The starting design was a 91-residue, four-helix minibinder directed at a DUF4168 domain-containing protein from Hymenobacter.

Target: MTLKPLLLVAGLLAATAPSFAQTTPAAVAAATQTREMAERLKLNEAQYIRLLRVNRTRLDRQQEIELANKTNPARRSTLLAELQGQYEQECSRILSPSQLSQLQQDGSLPTGVANGNG

Starting design: SREEIEAIMRLVRELRREVRRAPGPSPLVQAVRIVYAALILQYLREGVPPERAKRVADRASRLISAVLGAKDPEELRRAERELREYLEELQ

In silico complex, binder last:
Amino acid sequence: MTLKPLLLVAGLLAATAPSFAQTTPAAVAAATQTREMAERLKLNEAQYIRLLRVNRTRLDRQQEIELANKTNPARRSTLLAELQGQYEQECSRILSPSQLSQLQQDGSLPTGVANGNG
Amino acid sequence: SREEIEAIMRLVRELRREVRRAPGPSPLVQAVRIVYAALILQYLREGVPPERAKRVADRASRLISAVLGAKDPEELRRAERELREYLEELQ
């Protein structure tokens, strides 16, 4: 029955898909930032996909934090610093030591990452 | 996540059972082609550049093909290990 294999493939794809959102400003920014990182650090394909997802999650979360805390700068700053720390941890899991060193030396990480912990 | 990877491995095993029930190599080839095309579309929706999407989908579909076509338990274990390792790289 040819329909069963198609349903299994559809299930496989659903299991591999991240939480997918429509094209948003965060999605566009994540694609741009990841492309720039890939060119500078020479990312392989698995690194590219993982960083694209990490950048998308970070930018979505950043927007949520900024929206939810417009009138509470101290809380906003604290949450963004935690987000930056999480981002740096994800980058360190994905990038090789030499790639990570290059990223940190150049200070080219997105806003809020200068020389270490966020 | 590990849960997602194990779910994928279970679905690939089920797909293998269905593909092997039919005579000849055609069901395997069809399944692999569908997986390849669907993976490309998914990566393009995520914003992956087309050439990178093709390379990842090619690698993933070839690893899945090896599981679908494995003839004996040792070959199957090797194919499953290689697929799992790649899925872990992508996570």

All structures and outcomes described here are model predictions, untested by experiment. Binder helices 1 and 2 lay against the target's largely hydrophobic N-terminal helix, from Lys4 to Thr16. The end of helix 2, the following loop and helices 3 and 4 met a second target patch, around Glu45 to Arg53. Each candidate was made from, and compared with, the best design so far, called the template. Below, residues belong to the binder unless assigned to the target.

## Candidate 1

Tyr43→Glu + Glu89→Asp altered a helix 2 ring resting on target Ile49 and a helix 4 acid grazing target Ala46 and Arg50. The candidate ranked far worse. No reliable pose emerged, but placing a charge beside a hydrophobic side chain may have been costly.

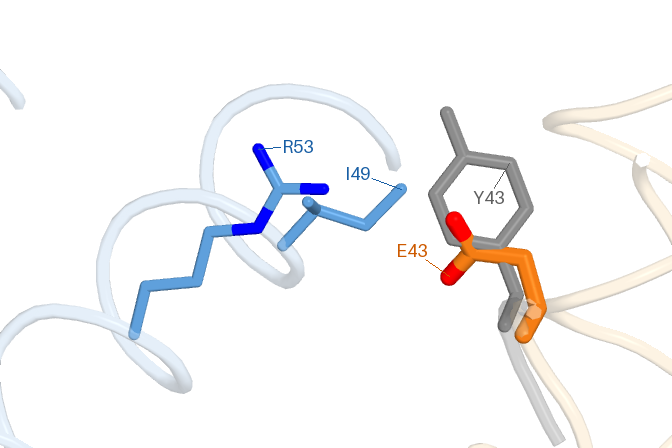
Tyr43→Glu laid onto the template's pose, with the old side chain gray, the new one orange and target Ile49 and Arg53 blue. The close-ups each come from a single predicted structure, whose polar contacts are dashed; only those that persist from model to model count as bonds in the text.

## Candidate 2

Tyr43→Leu + Glu89→Met changed the same positions, beside target Ile49 and target Ala46 and Arg50, respectively. It was predicted to bind worse. Met89 settled against target Ala46, but Leu43 scarcely reached Ile49, suggesting that hydrophobicity could not replace the ring's reach.

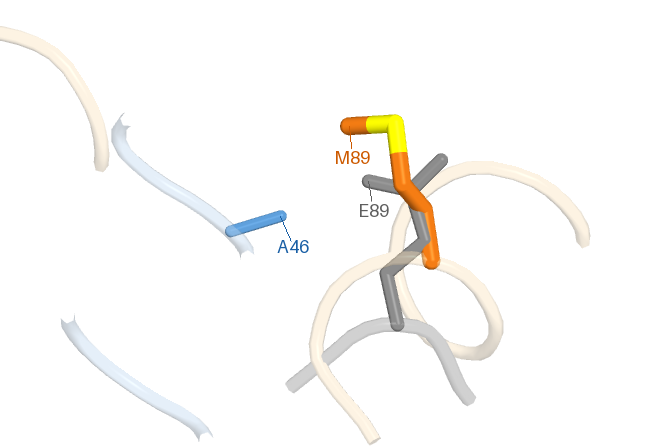
Glu89→Met beside target Ala46.

## Candidate 3

In Leu11→Phe + Arg52→Lys, the helix 1 leucine had contacted target Gly11 and Leu12. The helix 3 arginine had lain against target Tyr48, salt-bridged target Glu45 and hydrogen-bonded to the backbone of target Leu43. The pair ranked far worse. No dependable pose was found, leaving both crowding by phenylalanine and loss of arginine's polar contacts as possible causes.

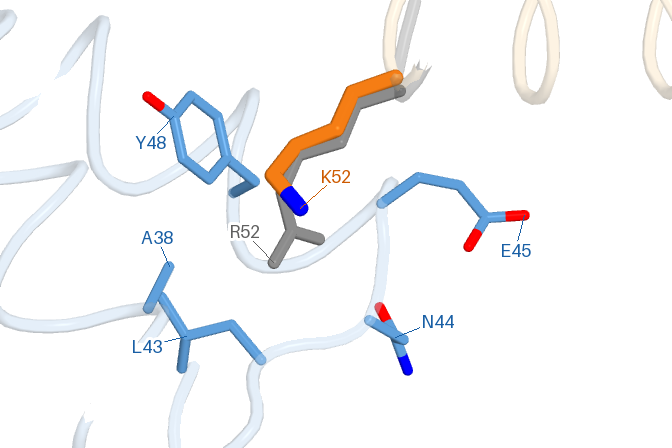
Arg52→Lys with target Leu43, Asn44, Glu45 and Tyr48.

## Candidate 4

Glu4→Arg + Ala7→Arg modified helix 1, where Glu4 skimmed target Ala15 and Ala7 had no steady partner. This candidate ranked better and became the template. Arg4 lay against target Ala15 and hydrogen-bonded to the backbone of target Ala17, while Arg7 remained peripheral. Gln42 also gained hydrogen bonds to target Thr16 and the backbone of target Leu13. Arg4's long, hydrogen-donating side chain plausibly helped, although neither change was tested alone.

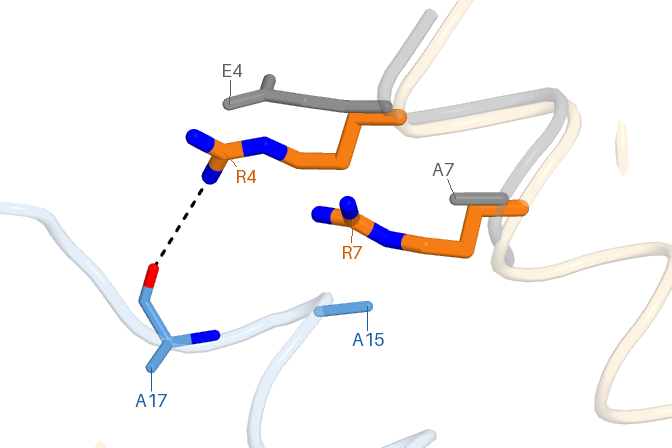
Glu4→Arg + Ala7→Arg near target Ala15 and Ala17.

## Candidate 5

Leu15→Val + Pro49→Tyr replaced a helix 1 leucine nestled among target Pro5, Leu8 and Val9, and a loop proline against target Tyr48. Predicted binding was far worse. The binder could not be placed with confidence; valine may have left a gap, or losing proline may have loosened the loop.

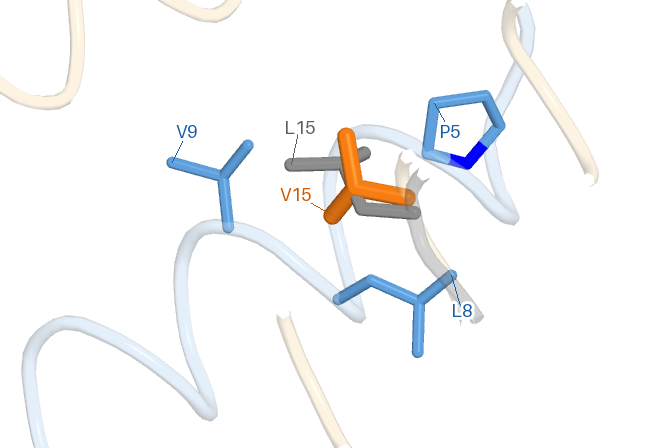
Leu15→Val laid onto the template's pose, with target Pro5, Leu8 and Val9.

## Candidate 6

Ile8→Ala + Glu89→Asp shortened a helix 1 residue covering target Leu12, Ala15 and Thr16, and the acid near target Ala46 and Arg50. The result ranked worse. Ala8 only brushed those partners, Asp89 stayed marginal and Gln42 lost its new hydrogen bonds. Reduced hydrophobic burial at position 8 was a likely contributor.

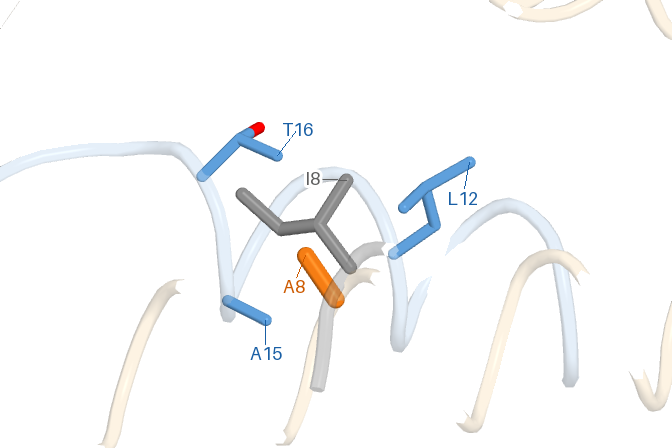
Ile8→Ala facing target Leu12, Ala15 and Thr16.

## Candidate 7

Val48→Leu + Arg55→Gln changed a loop valine in faint contact with target Ile49 and Leu52, and a helix 3 arginine salt-bridged to target Glu45. It ranked worse than the template. Leu48 engaged target Tyr48, Ile49 and Leu52, and Gln55 hydrogen-bonded to target Glu45. However, positions 52 and 55 both lost their salt bridges to that acid, perhaps outweighing the added packing and a new bridge from Arg59.

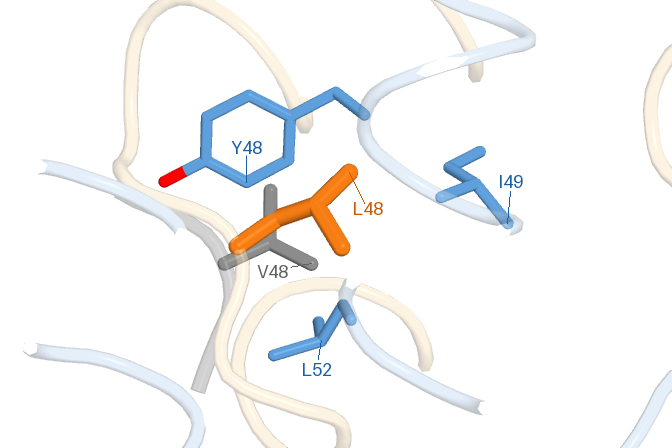
Val48→Leu with target Tyr48, Ile49 and Leu52.

## Candidate 8

In Ala31→Ile + Leu90→Tyr, the helix 2 alanine had hardly reached target Met1 and Val9. The helix 4 leucine had touched target Ala46, its backbone hydrogen-bonding to target Arg53. The pair was predicted to bind better and was carried forward. Ile31 met target Met1, and Tyr90 spread across target Glu45, Ala46 and Ile49. Broader coverage by either larger side chain could explain the gain.

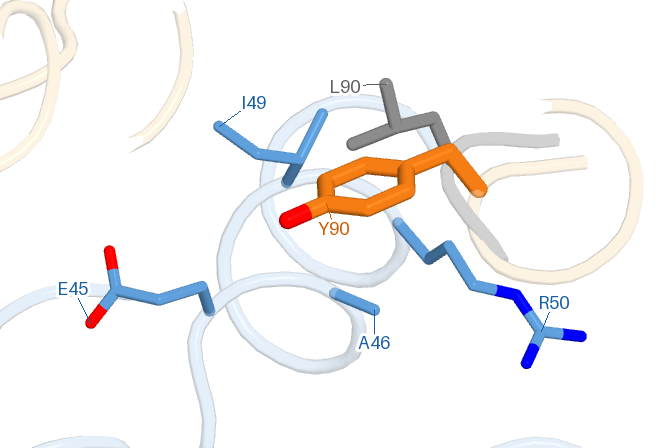
Leu90→Tyr with target Glu45, Ala46, Ile49 and Arg50.

## Candidate 9

Pro27→Leu + Ile34→Leu altered helix 2, where Pro27 lacked a stable contact and Ile34 now only grazed target Met1, Leu6 and Val9. It ranked better, giving a new template. Leu27 rested on target Met1 and Pro5, and Leu34 on target Val9. Gln30 gained a hydrogen bond to the backbone of target Met1, though Ile31 lost its packing there. Together, the leucines probably fitted the target's nonpolar N-terminus more closely.

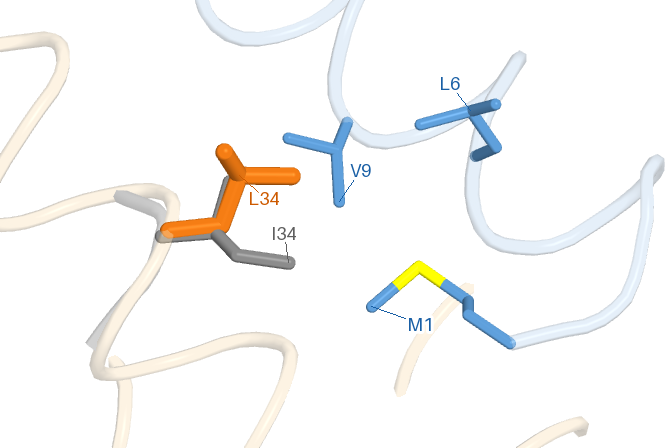
Ile34→Leu near target Met1, Leu6 and Val9.

## Candidate 10

Glu46→Ile + Arg55→Tyr replaced a helix 2 acid that touched target Pro18 and paired with target Arg53, along with the arginine paired with target Glu45. This combination ranked far worse. Ile46 contacted target Pro18 and Leu52, and Tyr55 leaned on target Glu45, but packing apparently could not compensate for the missing salt bridges.

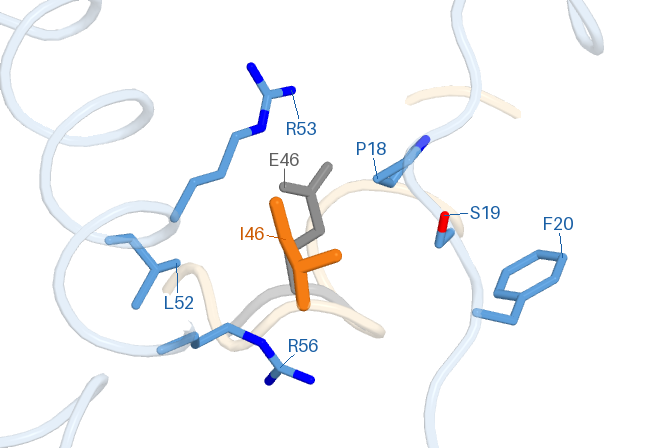
Glu46→Ile with target Pro18, Leu52, Arg53 and nearby residues.

## Candidate 11

Val35→Ala + Leu39→Met affected the middle of helix 2, where Val35 lightly touched target Val9, Leu12 and Leu13, and Leu39 sat against target Leu13. The candidate was predicted to bind worse. Both replacements merely skimmed Leu13, consistent with a looser hydrophobic fit.

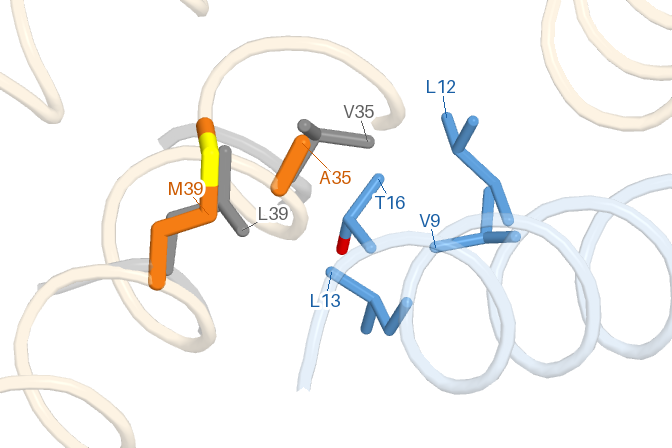
Val35→Ala + Leu39→Met facing target Val9, Leu12, Leu13 and Thr16.

## Candidate 12

Gln42→Tyr + Glu46→Ile replaced a helix 2 amide that hydrogen-bonded to target Thr16 and touched target Ala17, plus the acid paired with target Arg53. It ranked worse. Tyr42 stayed against target Ala17 and Ile46 met target Leu52, but the hydrogen bonds and salt bridge disappeared, as did Leu39's packing. Polar partners seemed better suited here.

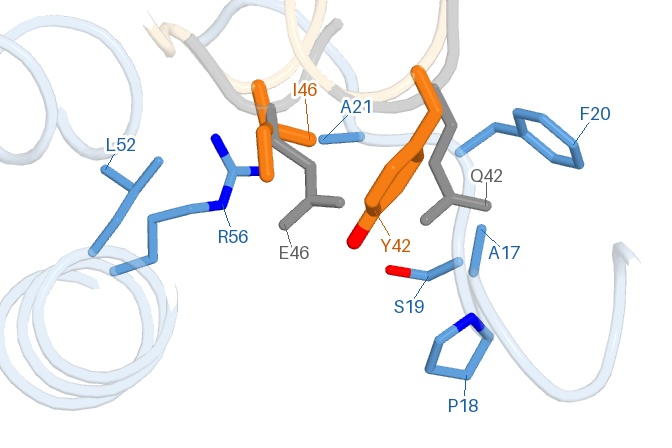
Gln42→Tyr + Glu46→Ile with target Ala17 to Ala21, Leu52 and Arg56.

## Candidate 13

Gln42→Phe + Arg52→Lys changed the amide bonded to target Thr16 and the arginine spanning target Glu45 and Tyr48. Binding was predicted to be far worse. Phe42 reached target Ala17 and Phe20, but its ring could not replace the hydrogen bonds. Lys52 kept only target Tyr48, suggesting that positive charge alone did not secure the salt bridge. Either loss could have contributed.

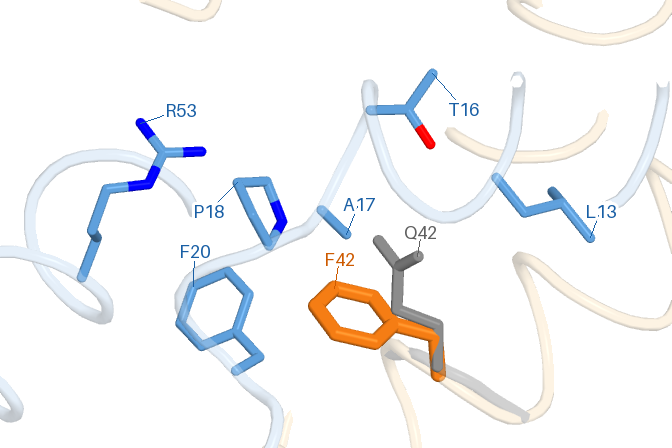
Gln42→Phe with target Thr16, Ala17, Phe20 and nearby residues.

## Candidate 14

In Gln30→Phe + Ala38→Gly, both on helix 2, the glutamine had bonded to the backbone of target Met1 and the alanine had touched target Leu13. The ranking was essentially unchanged, and the template was retained. Phe30 lay against target Met1 and Leu6, whereas Gly38 barely reached target Leu13. Gains and losses may have cancelled.

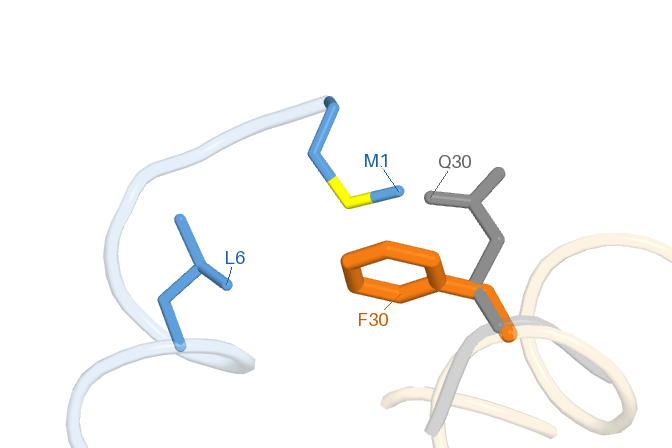
Gln30→Phe beside target Met1 and Leu6.

## Candidate 15

Leu27→Val + Leu39→Ala shortened one leucine lying on target Met1 and Pro5 and another on target Leu13. The candidate ranked worse. Neither smaller residue held a steady contact, although Ile31 regained target Met1. Side-chain length probably mattered at one or both positions.

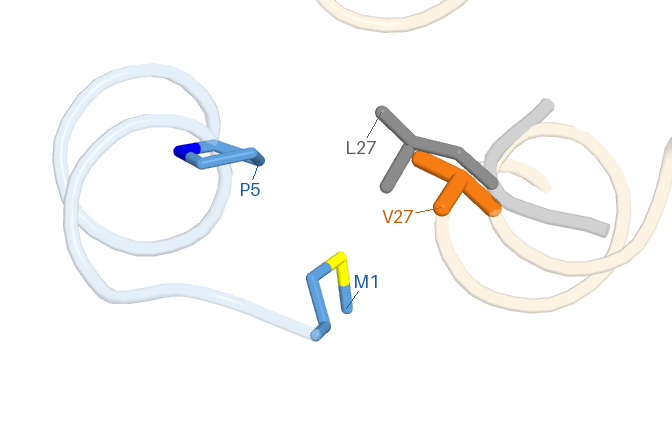
Leu27→Val near target Met1 and Pro5.

## Candidate 16

Ile8→Leu + Glu18→Tyr altered the isoleucine over target Leu12, Ala15 and Thr16, and a helix 1 acid that touched target Pro5 and salt-bridged target Lys4. It was predicted to bind worse. Leu8 kept the same partners, while Tyr18 contacted target Lys4, Pro5 and Leu8. The lost charge pair offered the simplest explanation, though leucine's different shape may also have mattered.

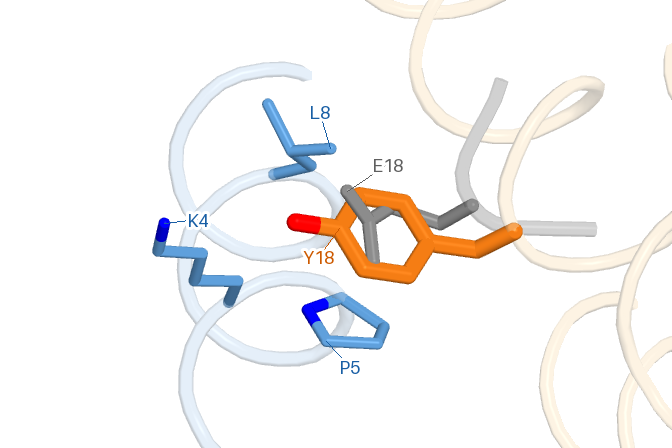
Glu18→Tyr with target Lys4, Pro5 and Leu8.

## Candidate 17

Arg7→Gln + Glu89→Val replaced an arginine grazing target Ala15 and an acid that by now rested on target Ala46. This pair ranked worse. Gln7 remained peripheral and Val89 made only glancing contacts, while Tyr90 lost target Glu45 and the Gln91 backbone lost its hydrogen bond to target Arg50. Valine, a poor helix former, may have unsettled the end of helix 4.

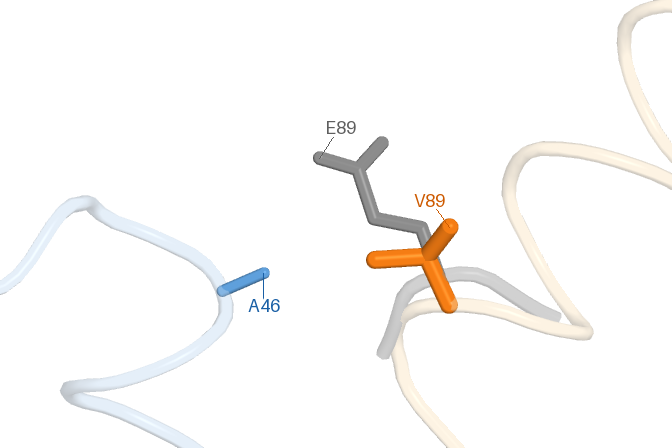
Glu89→Val beside target Ala46.

## Candidate 18

Leu15→Val + Leu27→Val changed the leucine among target Pro5, Leu8 and Val9 and the one on target Met1 and Pro5. It ranked far worse. Val15 retained only target Leu8, and Val27 scarcely met target Met1. Glu18 also lost target Pro5, and Gln30 its hydrogen bond. The shorter side chains apparently loosened the fit along the start of the target helix.

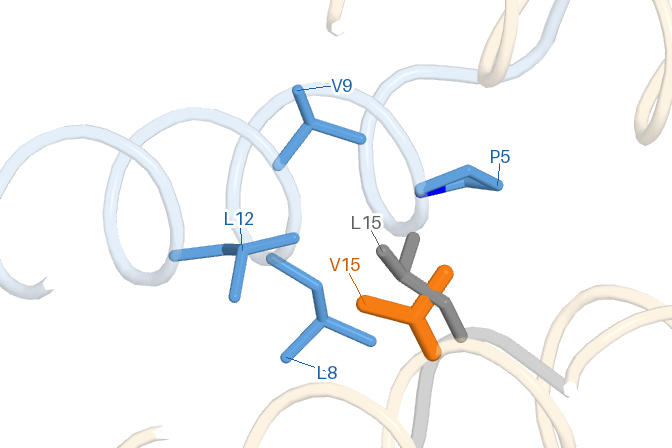
Leu15→Val with target Pro5, Leu8, Val9 and Leu12.

## Final design and target preferences

Candidate 9 was the best overall. It carried Glu4→Arg + Ala7→Arg + Pro27→Leu + Ala31→Ile + Ile34→Leu + Leu90→Tyr, ranked far better than the starting design and had a confidently predicted interface.

Final design: SRERIERIMRLVRELRREVRRAPGPSLLVQIVRLVYAALILQYLREGVPPERAKRVADRASRLISAVLGAKDPEELRRAERELREYLEEYQ

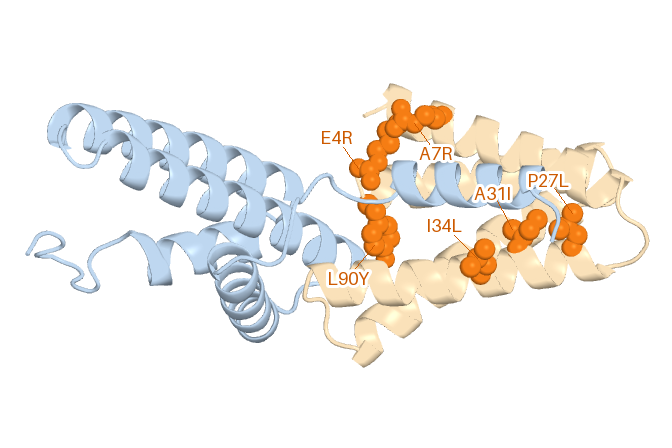
The final complex, with the target pale blue, the binder pale orange and side chains that differ from the start as orange spheres.

Along the target's N-terminal helix, the predictions favored large aliphatic side chains: Ile8, Leu15, Leu27, Ile31, Leu34 and Leu39. Where that helix ended, they favored hydrogen-bond donors, Arg4 and Gln42. At the second patch they favored Tyr43 and Tyr90 against target Ile49, with Glu89 retained nearby. Charged target residues were best met by opposite charges: Glu18 for target Lys4, Glu46 for target Arg53, and Arg52 and Arg55 for target Glu45.

The predictions disfavored shortening the large hydrophobic residues, exchanging salt bridges or Gln42's hydrogen bonds for extra packing, and substituting lysine for Arg52. Because every candidate combined two changes, these preferences for individual positions remained inferences.